The target is MIP18 family-like domain-containing protein.

Target sequence (residues cited without a prefix): MAKVTEEQVREALTDVIDPEIGLNVVDLGLVYRCEVDEEGVVEVDMTLTALGCPLGDQIVSQAKQAIERLDGVKEARVRLVWNPPWRPDMMSERARMLLGF

Starting antibody Fv (heavy chain H:, light chain L:, each numbered sequentially): VH: EVQLVESGGGLVKPGGSLRLSCAASGFTFSKYTMHWVRQTPEKRLEWVATIMKVSGITYFPDSVKGRFTISRDNAKNSLYLQMNSLRAEDTAVYYCARDELEYPALVFIVMGVWGQGTTVTVSS VL: DIVMTQTPLSLSVTPGQPASISCKSSQRPSSSEVISLVNWYLQKPGQSPQLLIYYNSNRASGVPDRFSGSGSGTDFTLKISRVEAEDVGVYYCMQSLGFQITFGGGTKVEIK

Co-folded model of the target and the binder:
């Protein structure tokens, strides 16, 4: 039985959109750590583009739901982290082009 | 060529059910978030459902939550809207629409491709 | 939910003259100063809606440059610099903040 991979988790996370920017959290460079253990537990450290975003809990909840719907995932543990602070150069090249960086 | 074709509309009595289908062609259906939007007889546009491309998580406005479900079959390039407990105010032309996540580059909630629509009439 | 209020409800325009359509939101449809989550659609007679402008000011592929979008805060405008016969139909604004997708009530544009 194939284990869920980090790439599959990152693809599911492209369903998680920052609703104020309209881009997914992976292309925005908001996913700092993504690890899958032997038990199918997924751990994600992610941040937001602005401190105190009122939608942070919603984004975390959506990330958890998106990952937990994957076959082979037992649990997703998603937490917000603020270190290092997010910078625009963490975005993918295509996200920077769209946003004008 | 990219196409979306809706079907399954018709006349139904209040409290009844209908299932709408949307056949997609000309693009990789599984890579796109999909929406249903309806147009009332007064010509207002109302969003009714979204299904995400990878996770399959769904979203609905309060007006239809609990009565409508959205689903997709990526193997058949098809999107569905199951409508239950229909009311007169559900009378509308129902469009499926493709989110342009890839258009122009990763832009979300931009409905760039729409079908022709299928008419649902809820009347005694 | 964010309510989108369009004015005017209808416009009758002499061909070749400019047209302007206003859309006001009940609250700001973005916290970002760079991107507003406002889209514009045109529904020509007998057709389904088609995308014109996304994220306030970006023209969709194939849309003529006589169409432009602008605005900030709660006030958004679609302009047609020179109206042509093919531009008739109903124009809708849309916002999508927080997955609360809402459309304006529409503005009918006619040629007189």
């Amino acid at each position: 039985m194939a284990k869920v991979t980090e790439e599959q988790v990152r693809e599911a996370l492209t369903d998680v959109i920052d609703p104020e920017i309209g881009l997914n959290v992976v292309d925005l460079g908001l996913v700092y750590r993504c690890e899958v253990d032997e038990e199918g537990v997924v751990e994600v450290d992610m941040t937001l583009t602005a401190l105190g975003c009122p939608l942070g809990d919603q984004i975390v909840s959506q990330a958890k739901q998106a990952i937990e719907r994957l076959d082979g995932v037992k649990e997703a543990r998603v937490r917000l982290v603020w270190n290092p602070p997010w910078r625009p150069d963490m975005m993918s090249e295509r996200a920077r082009m769209l946003l004008g960086f | 060529e990219v196409q979306l074709v809706e079907s399954g509309g018709g006349l139904v009595k209040p409290g009844g059910s209908l299932r709408l289908s949307c056949a997609a062609s000309g693009f990789t259906f599984s890579k796109y978030t999909m929406h249903w939007v309806r147009q009332t007889p007064e010509k207002r546009l109302e969003w009714v459902a979204t299904i995400m491309k990878v996770s399959g998580i769904t979203y609905f406005p309060d007006s239809v939550k609990g009565r409508f479900t959205i689903s997709r079959d990526n193997a058949k390039n098809s999107l569905y809207l199951q409508m239950n407990s229909l009311r007169a105010e559900d009378t509308a032309v129902y469009y499926c629409a493709r989110d342009e996540l890839e258009y122009p580059a990763l832009v979300f909630i931009v409905m760039g491709v729409w079908g022709q629509g299928t008419t649902v009439t809820v009347s005694s | 939910d964010i309510v989108m209020t369009q004015t005017p409800l209808s416009l009758s325009v002499t061909p070749g003259q400019p047209a302007s359509i206003s859309c006001k939101s009940s609250q700001r449809p973005s916290s970002s100063e760079v991107i507003s989550l406002v889209n514009w659609y045109l529904q020509k007679p007998g057709q389904s809606p088609q995308l014109l402008i996304y994220y306030n000011s970006n023209r969709a592929s194939g849309v003529p440059d006589r169409f432009s979008g602008s605005g900030s805060g709660t006030d958004f405008t679609l302009k047609i610099s020179r109206v042509e016969a093919e531009d008739v139909g109903v124009y809708y604004c849309m916002q999508s903040l927080g997955f609360q997708i809402t459309f304006g009530g529409g503005t009918k544009v006619e040629i007189k």

Every structure and binding outcome here comes from computation rather than experiment.

## Mutant 1: H:T58I

In simulations of the complex, H:T58I is predicted to bind about as favorably as the starting design, which remains the incumbent. Neither threonine nor isoleucine keeps a steady target contact at this CDR-H2 position, so trading a hydroxyl for hydrocarbon probably matters little. A new contact elsewhere, between H:V107 and L23, brings no evident benefit.

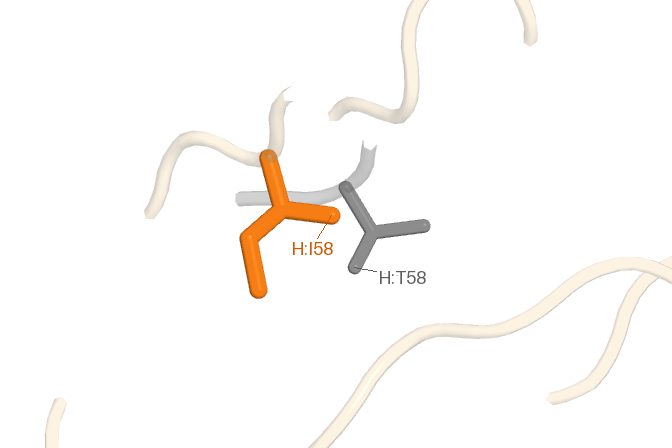
H:T58I, with the old side chain gray and the new one orange; target residues, blue in close-ups, are too distant to appear here. Throughout, dashed lines are the polar contacts of just the one model drawn; the discussion ignores those that don't recur across predictions.

## Mutant 2: L:S30N

In terms of predicted binding, L:S30N is a step backward from the incumbent. The CDR-L1 serine only grazes E20. The asparagine mutant cannot be placed reliably on the target, so contacts cannot explain the loss. Serine stays.

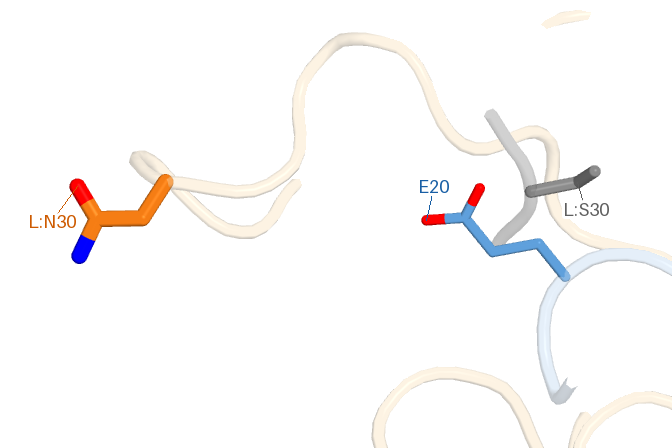
L:S30N near E20, with the mutant laid onto the earlier design's pose.

## Mutant 3: L:S31H

Swap in L:S31H and the Fv is predicted to bind more strongly, making this the new incumbent. Both residues rest against E20 from CDR-L1, but the imidazole plausibly offers that acidic loop residue a broader polar surface.

The heavy chain adjusts too. H:M52 reaches I17 and H:K53 adds a backbone hydrogen bond to D15, while H:V54 leaves E11, H:I57 leaves Q65 and H:G56 loses its backbone bond to R69. The benefit may therefore not be wholly local.

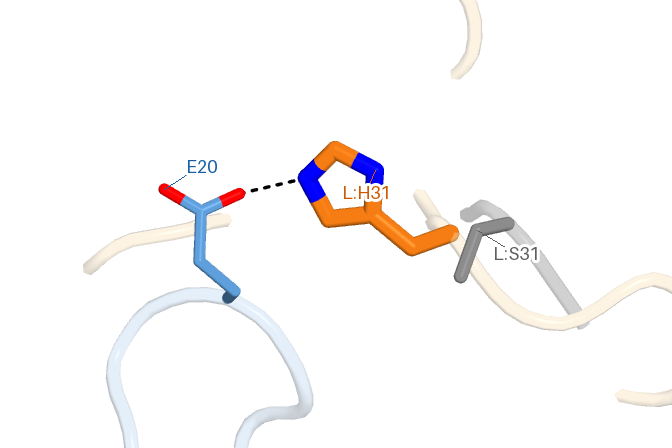
L:S31H beside E20, with the old binder laid onto the new pose.

## Mutant 4: H:F108W

The computed binding verdict on H:F108W: worsened, so phenylalanine stays. In the incumbent, this CDR-H3 ring lies against G22. Tryptophan touches I17 as well, but H:K53 loses its backbone bond to D15 and L:I35 separates from L98. Accommodating the larger indole may cost more elsewhere than it earns locally.

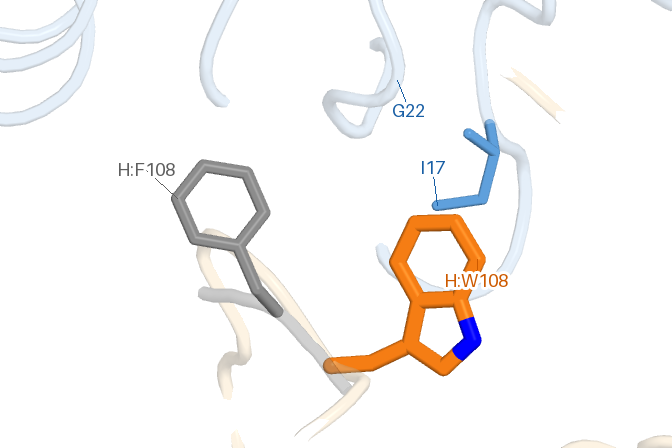
H:F108W with I17 and G22, the old binder overlaid on the new pose.

## Mutant 5: H:I57L + H:Y103W

Modelled with the target, H:I57L + H:Y103W binds less favorably than the incumbent and is dropped. In CDR-H2, isoleucine contacts D15 and Q62, whereas leucine leans on the helical residues Q65 and A66. In CDR-H3, tryptophan reaches R94 where tyrosine has no steady partner.

H:V54 regains E11, but the H:M52 contact with I17 and the H:K53 backbone bond to D15 disappear. Leucine's different branching may unsettle CDR-H2, though either substitution could be responsible.

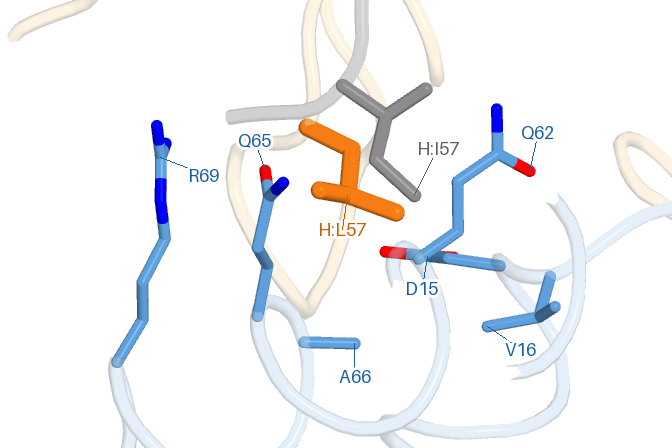
H:I57L among D15, Q62, Q65 and A66.

## Mutant 6: H:Y103M + L:I35V

For predicted binding, H:Y103M + L:I35V is neither a clear gain nor a clear loss, and the incumbent stands. Methionine makes a backbone hydrogen bond to R94 that the unengaged tyrosine lacks. In CDR-L1, the shorter valine keeps L99 and exchanges L98 for I21, one aliphatic partner for another.

CDR-H2 also trades contacts: H:V54 and H:G56 gain some while H:M52, H:K53 and H:I57 lose some. These changes may roughly cancel.

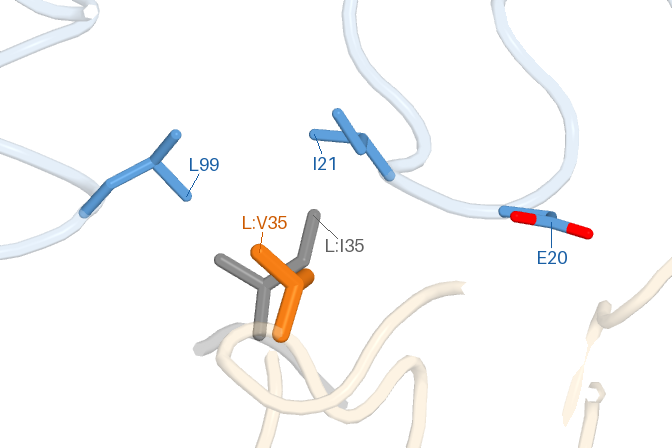
L:I35V with E20, I21 and L99, the old binder overlaid on the new pose.

## Mutant 7: H:P104F

Put in H:P104F and the Fv is expected to be a far weaker binder, so proline is retained. This CDR-H3 proline merely brushes L98, and the mutant has no trustworthy pose to inspect. Proline restricts backbone geometry, so one possibility is that it shapes the loop in a way phenylalanine cannot.

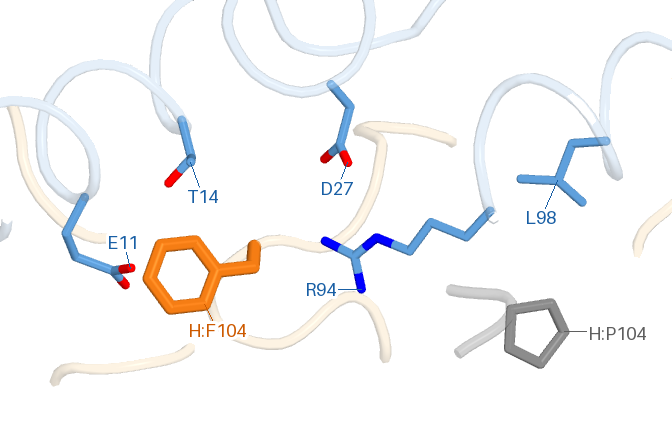
H:P104F near E11, T14, D27, R94 and L98, with the mutant laid onto the earlier design's pose.

## Mutant 8: H:L106S

The predicted binding verdict on H:L106S: improved, and the substitution is carried forward. Leucine sits against D27, R94 and L98, while serine holds no steady target contact.

The gains appear along the rest of CDR-H3, where H:P104 meets R94, H:V107 meets I17 and H:F108 meets L23, although L:I35 loses L99. Removing a bulky hydrophobe from partly charged surroundings may let its neighbors settle onto better partners. A residue can touch the target and still be a liability.

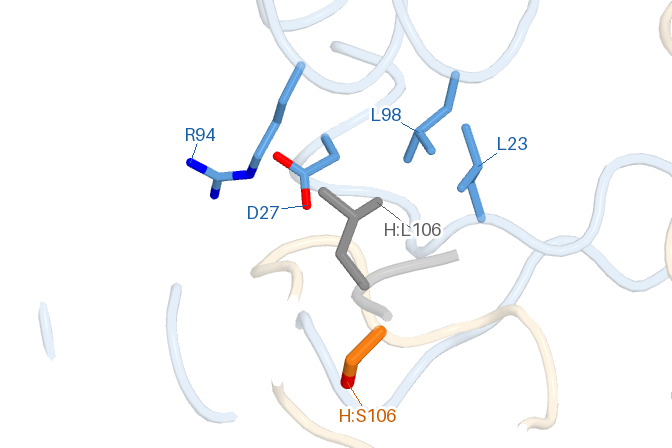
H:L106S with L23, D27, R94 and L98.

## Mutant 9: H:V54G + H:A105S + L:E33L

In simulations, H:V54G + H:A105S + L:E33L is predicted to bind more favorably than the incumbent and replaces it. H:G54 gives up valine's contact with A12 but preserves the backbone bond to D15. H:S105 hydrogen-bonds to the G22 backbone, where alanine only skims L23, R94 and L98. L:L33 finds a hydrophobic partner in F101, whereas glutamate has no stable contact.

The pose shifts as well. H:Y103 now lies against T14 and R94, and H:S106 bonds backbone to backbone with G22. Meanwhile H:P104 leaves R94, H:V107 leaves I17 and L:H31 loses a hydrogen bond to the E20 backbone. The new polar and hydrophobic pairings both look sensible, but no single substitution can take the credit.

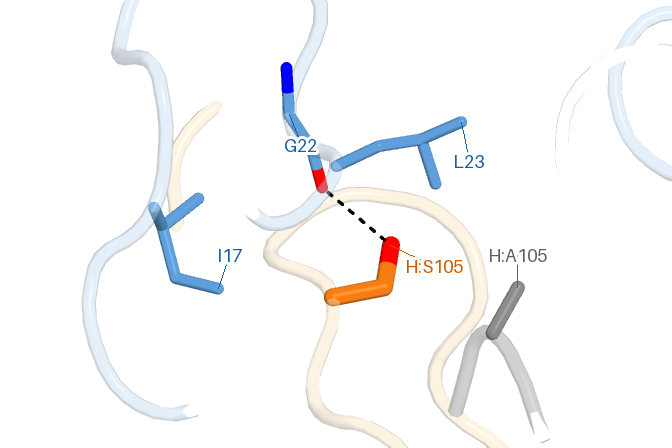
H:A105S with I17, G22 and L23, the old binder overlaid on the new pose.

## Mutant 10: H:K53R + L:I35R

In terms of computed binding, H:K53R + L:I35R improves on the incumbent, and both substitutions are kept. The CDR-H2 lysine already has a hydrogen bond to T14, plus a salt bridge and backbone bond to D15. Arginine preserves these, presses against D15 and adds a salt bridge to E11. Its broad guanidinium group suits acidic residues a helical turn apart.

L:R35 only grazes L98, where isoleucine now has no steady contact, and L:L33 picks up P88. The contacts suggest H:R53 as the main contributor, but it is not tested alone.

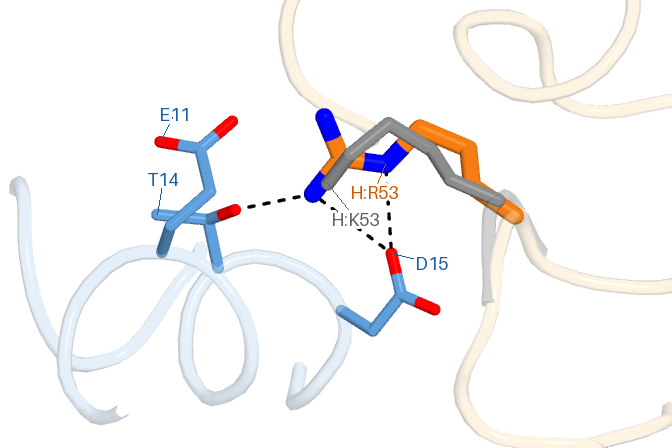
H:K53R facing E11, T14 and D15.

## Mutant 11: H:P104F

Swap H:P104F into this newer incumbent and the Fv is predicted to be a far weaker binder, so the mutant is discarded. Proline now lies lightly against T14, D15, I17 and N24. Phenylalanine establishes no lasting contact despite its size, and L:L33 loses P88. A large penalty in both backgrounds supports the idea that proline's compactness or rigidity matters to CDR-H3.

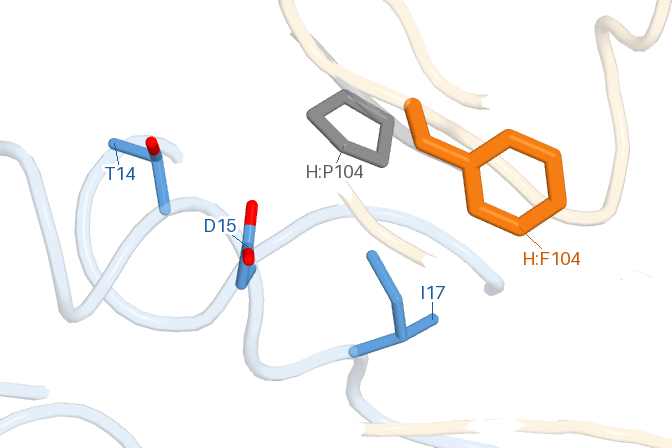
H:P104F near T14, D15 and I17.

## Mutant 12: H:S106E

The modelled binding verdict on H:S106E: much worsened, so serine stays. Glutamate retains serine's main-chain bond with G22 and adds packing against I17 and G22. Its neighbors H:P104 and H:V107 gain contacts too.

However, H:Y103 loses its hydrogen bond and packing with E11, and H:R53 no longer presses against D15. A long, charged side chain here may disturb the fit along that helix. Together with the leucine comparison, this suggests a position best kept small.

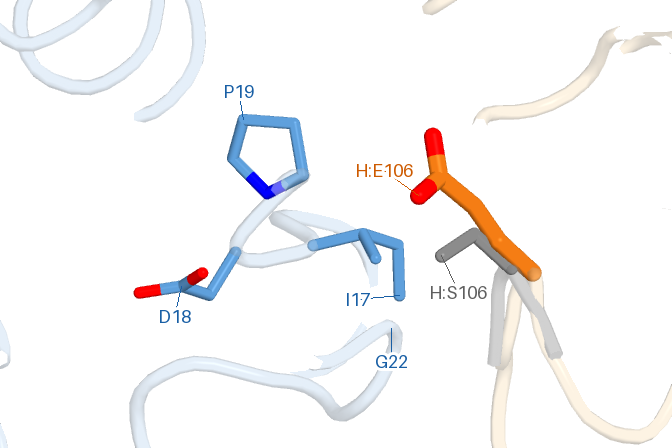
H:S106E beside I17, D18, P19 and G22.

## Mutant 13: H:F108I

In the modelled complex, H:F108I binds about as favorably as the incumbent, which is retained. Phenylalanine now covers L23, L98 and L99, while isoleucine reaches only L98. Elsewhere, H:V107 gains G22 and L:F99 loses I17. An aromatic ring appears dispensable here, perhaps because a sizeable aliphatic group also suits this leucine patch.

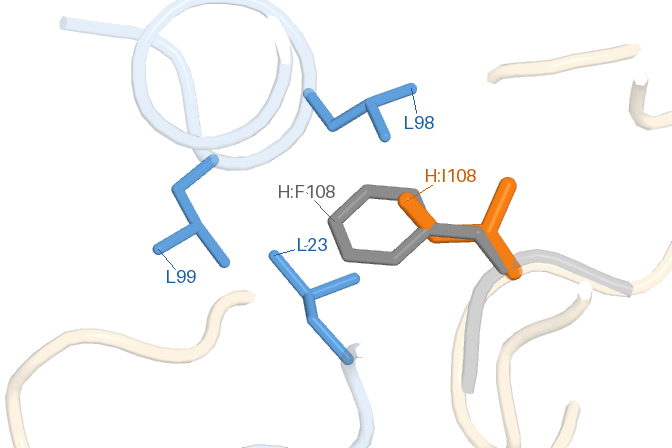
H:F108I with L23, L98 and L99.

## Mutant 14: H:I57V + H:F108V

For predicted binding, H:I57V + H:F108V is a large step backward, and neither substitution is kept. H:I57 rests on D15 and Q62, but valine only skims them and A66. H:V108 holds L98 while losing L23 and L99.

H:R53 also loses its packing and backbone bond with D15, and H:S55 its backbone bond to Q65, although H:P104 gains T14 and L:Y55 gains L98. Since H:F108I tolerates a similar loss of leucine contacts, suspicion falls on a loosened CDR-H2, but neither valine is tested separately.

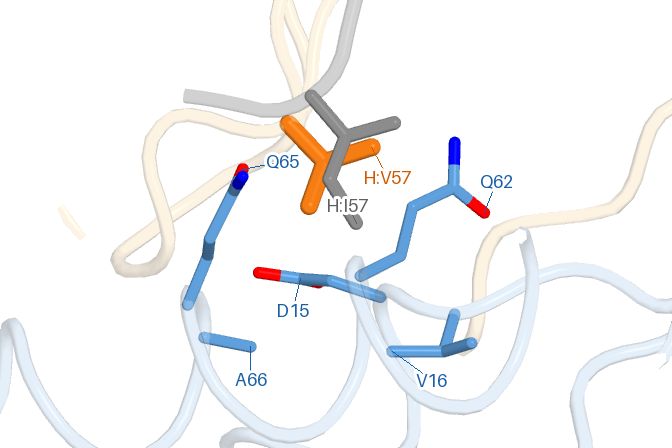
H:I57V among D15, V16, Q62, Q65 and A66.

## Mutant 15: H:S105H + H:S106I

Introduce H:S105H + H:S106I and the Fv is predicted to bind far more weakly, leaving the incumbent in place. Both serines hydrogen-bond to the G22 backbone, and neither replacement does. Histidine instead makes a backbone bond to N24, and isoleucine leans on R94.

H:R53 and H:Y103 lose packing with D15 and T14, respectively, while L:L33 gains W86 and L:R35 bonds to the L98 backbone. The larger side chains probably keep CDR-H3 from nestling against the target's glycine.

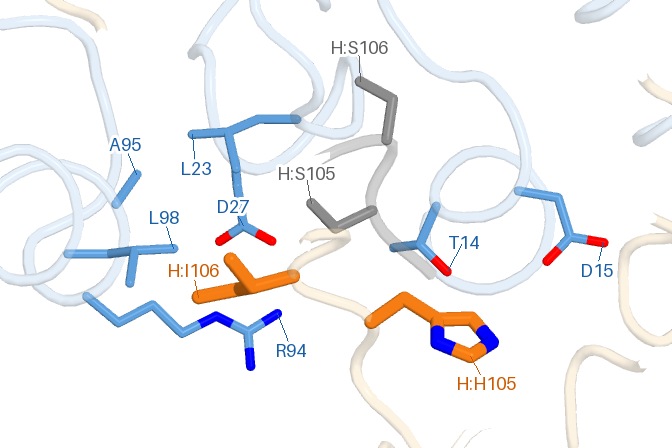
H:S105H + H:S106I near L23, D27, R94 and L98, with the old binder laid onto the new pose.

## Mutant 16: H:G56D + L:H31V

The computed binding verdict on H:G56D + L:H31V: sharply worsened, so the pair is dropped. Glycine's backbone bond to Q65 vanishes, and aspartate finds no steady partner. Next door, H:S55 loses its backbone bonds to Q65 and R69, and H:R53 loses packing with D15.

L:V31 keeps histidine's contacts with E20 and I21, and its CDR-L1 neighbors gain hydrophobic contacts. The damage thus seems centered on CDR-H2, which may need glycine's flexibility or tolerate negative charge poorly near D15. A cost from removing histidine remains possible.

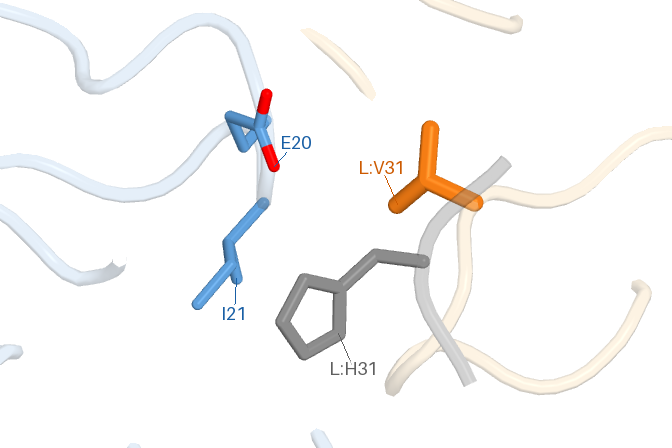
L:H31V beside E20 and I21.

## Mutant 17: H:Y103D + H:F108W

Simulated with the target, H:Y103D + H:F108W is expected to bind far less favorably than the incumbent and is not kept. Tyrosine hydrogen-bonds to E11 and spreads across E11, T14 and R94. Aspartate hardly reaches R94, despite their opposite charges. H:W108 trades phenylalanine's seat on L23, L98 and L99 for glancing contact with I21, G22 and L99.

H:S105 and H:S106 lose their bonds to G22, and L:L33 moves from P88 to W86. CDR-H3 appears broadly unseated. Tryptophan is unfavorable alone in mutant 4, so both substitutions may contribute.

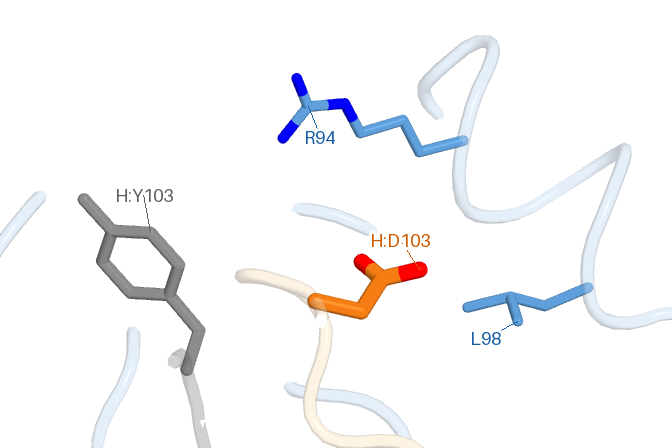
H:Y103D near R94 and L98, with the old binder laid onto the new pose.

## The best design and what the target favors

The best design is mutant 10, which has a confidently modelled interface and is predicted to bind far better than the start. It carries H:K53R + H:V54G + H:A105S + H:L106S + L:S31H + L:E33L + L:I35R.

Final sequence: VH: EVQLVESGGGLVKPGGSLRLSCAASGFTFSKYTMHWVRQTPEKRLEWVATIMRGSGITYFPDSVKGRFTISRDNAKNSLYLQMNSLRAEDTAVYYCARDELEYPSSVFIVMGVWGQGTTVTVSS VL: DIVMTQTPLSLSVTPGQPASISCKSSQRPSHSLVRSLVNWYLQKPGQSPQLLIYYNSNRASGVPDRFSGSGSGTDFTLKISRVEAEDVGVYYCMQSLGFQITFGGGTKVEIK

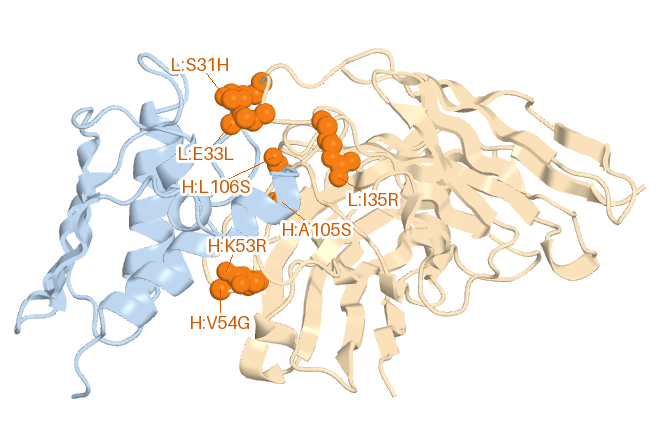
The whole final complex, with the target pale blue, the binder pale orange and side chains that differ from the start as orange spheres.

Around D15, the predictions favor a close-fitting CDR-H2. H:R53 supplies positive charge to E11 and D15. The small residues H:G54, H:S55 and H:G56 between them provide backbone bonds to D15, Q65 and R69, flanked by hydrophobic H:M52 and H:I57.

In CDR-H3, they favor H:Y103 as a hydrogen-bonding aromatic across E11, T14 and R94, followed by H:P104 and the small H:S105 and H:S106 at the G22 backbone. The nearby leucine patch suits H:F108, with isoleucine about as good. On the light chain, the favored arrangement places L:H31 against E20 and I21, and hydrophobes on nonpolar loop residues: L:L33 on P88 and F101, L:V34 on I21 and L:F99 on I17.

The predictions argue against phenylalanine in place of H:P104, larger side chains in place of H:S106 and tryptophan in place of H:F108. Replacing H:G56 or H:I57, enlarging H:S105 or making H:Y103 acidic also looks risky, though that evidence comes only from paired substitutions. Extra local contact is generally a poor trade when it loosens the modelled fit around E11, D15 or G22.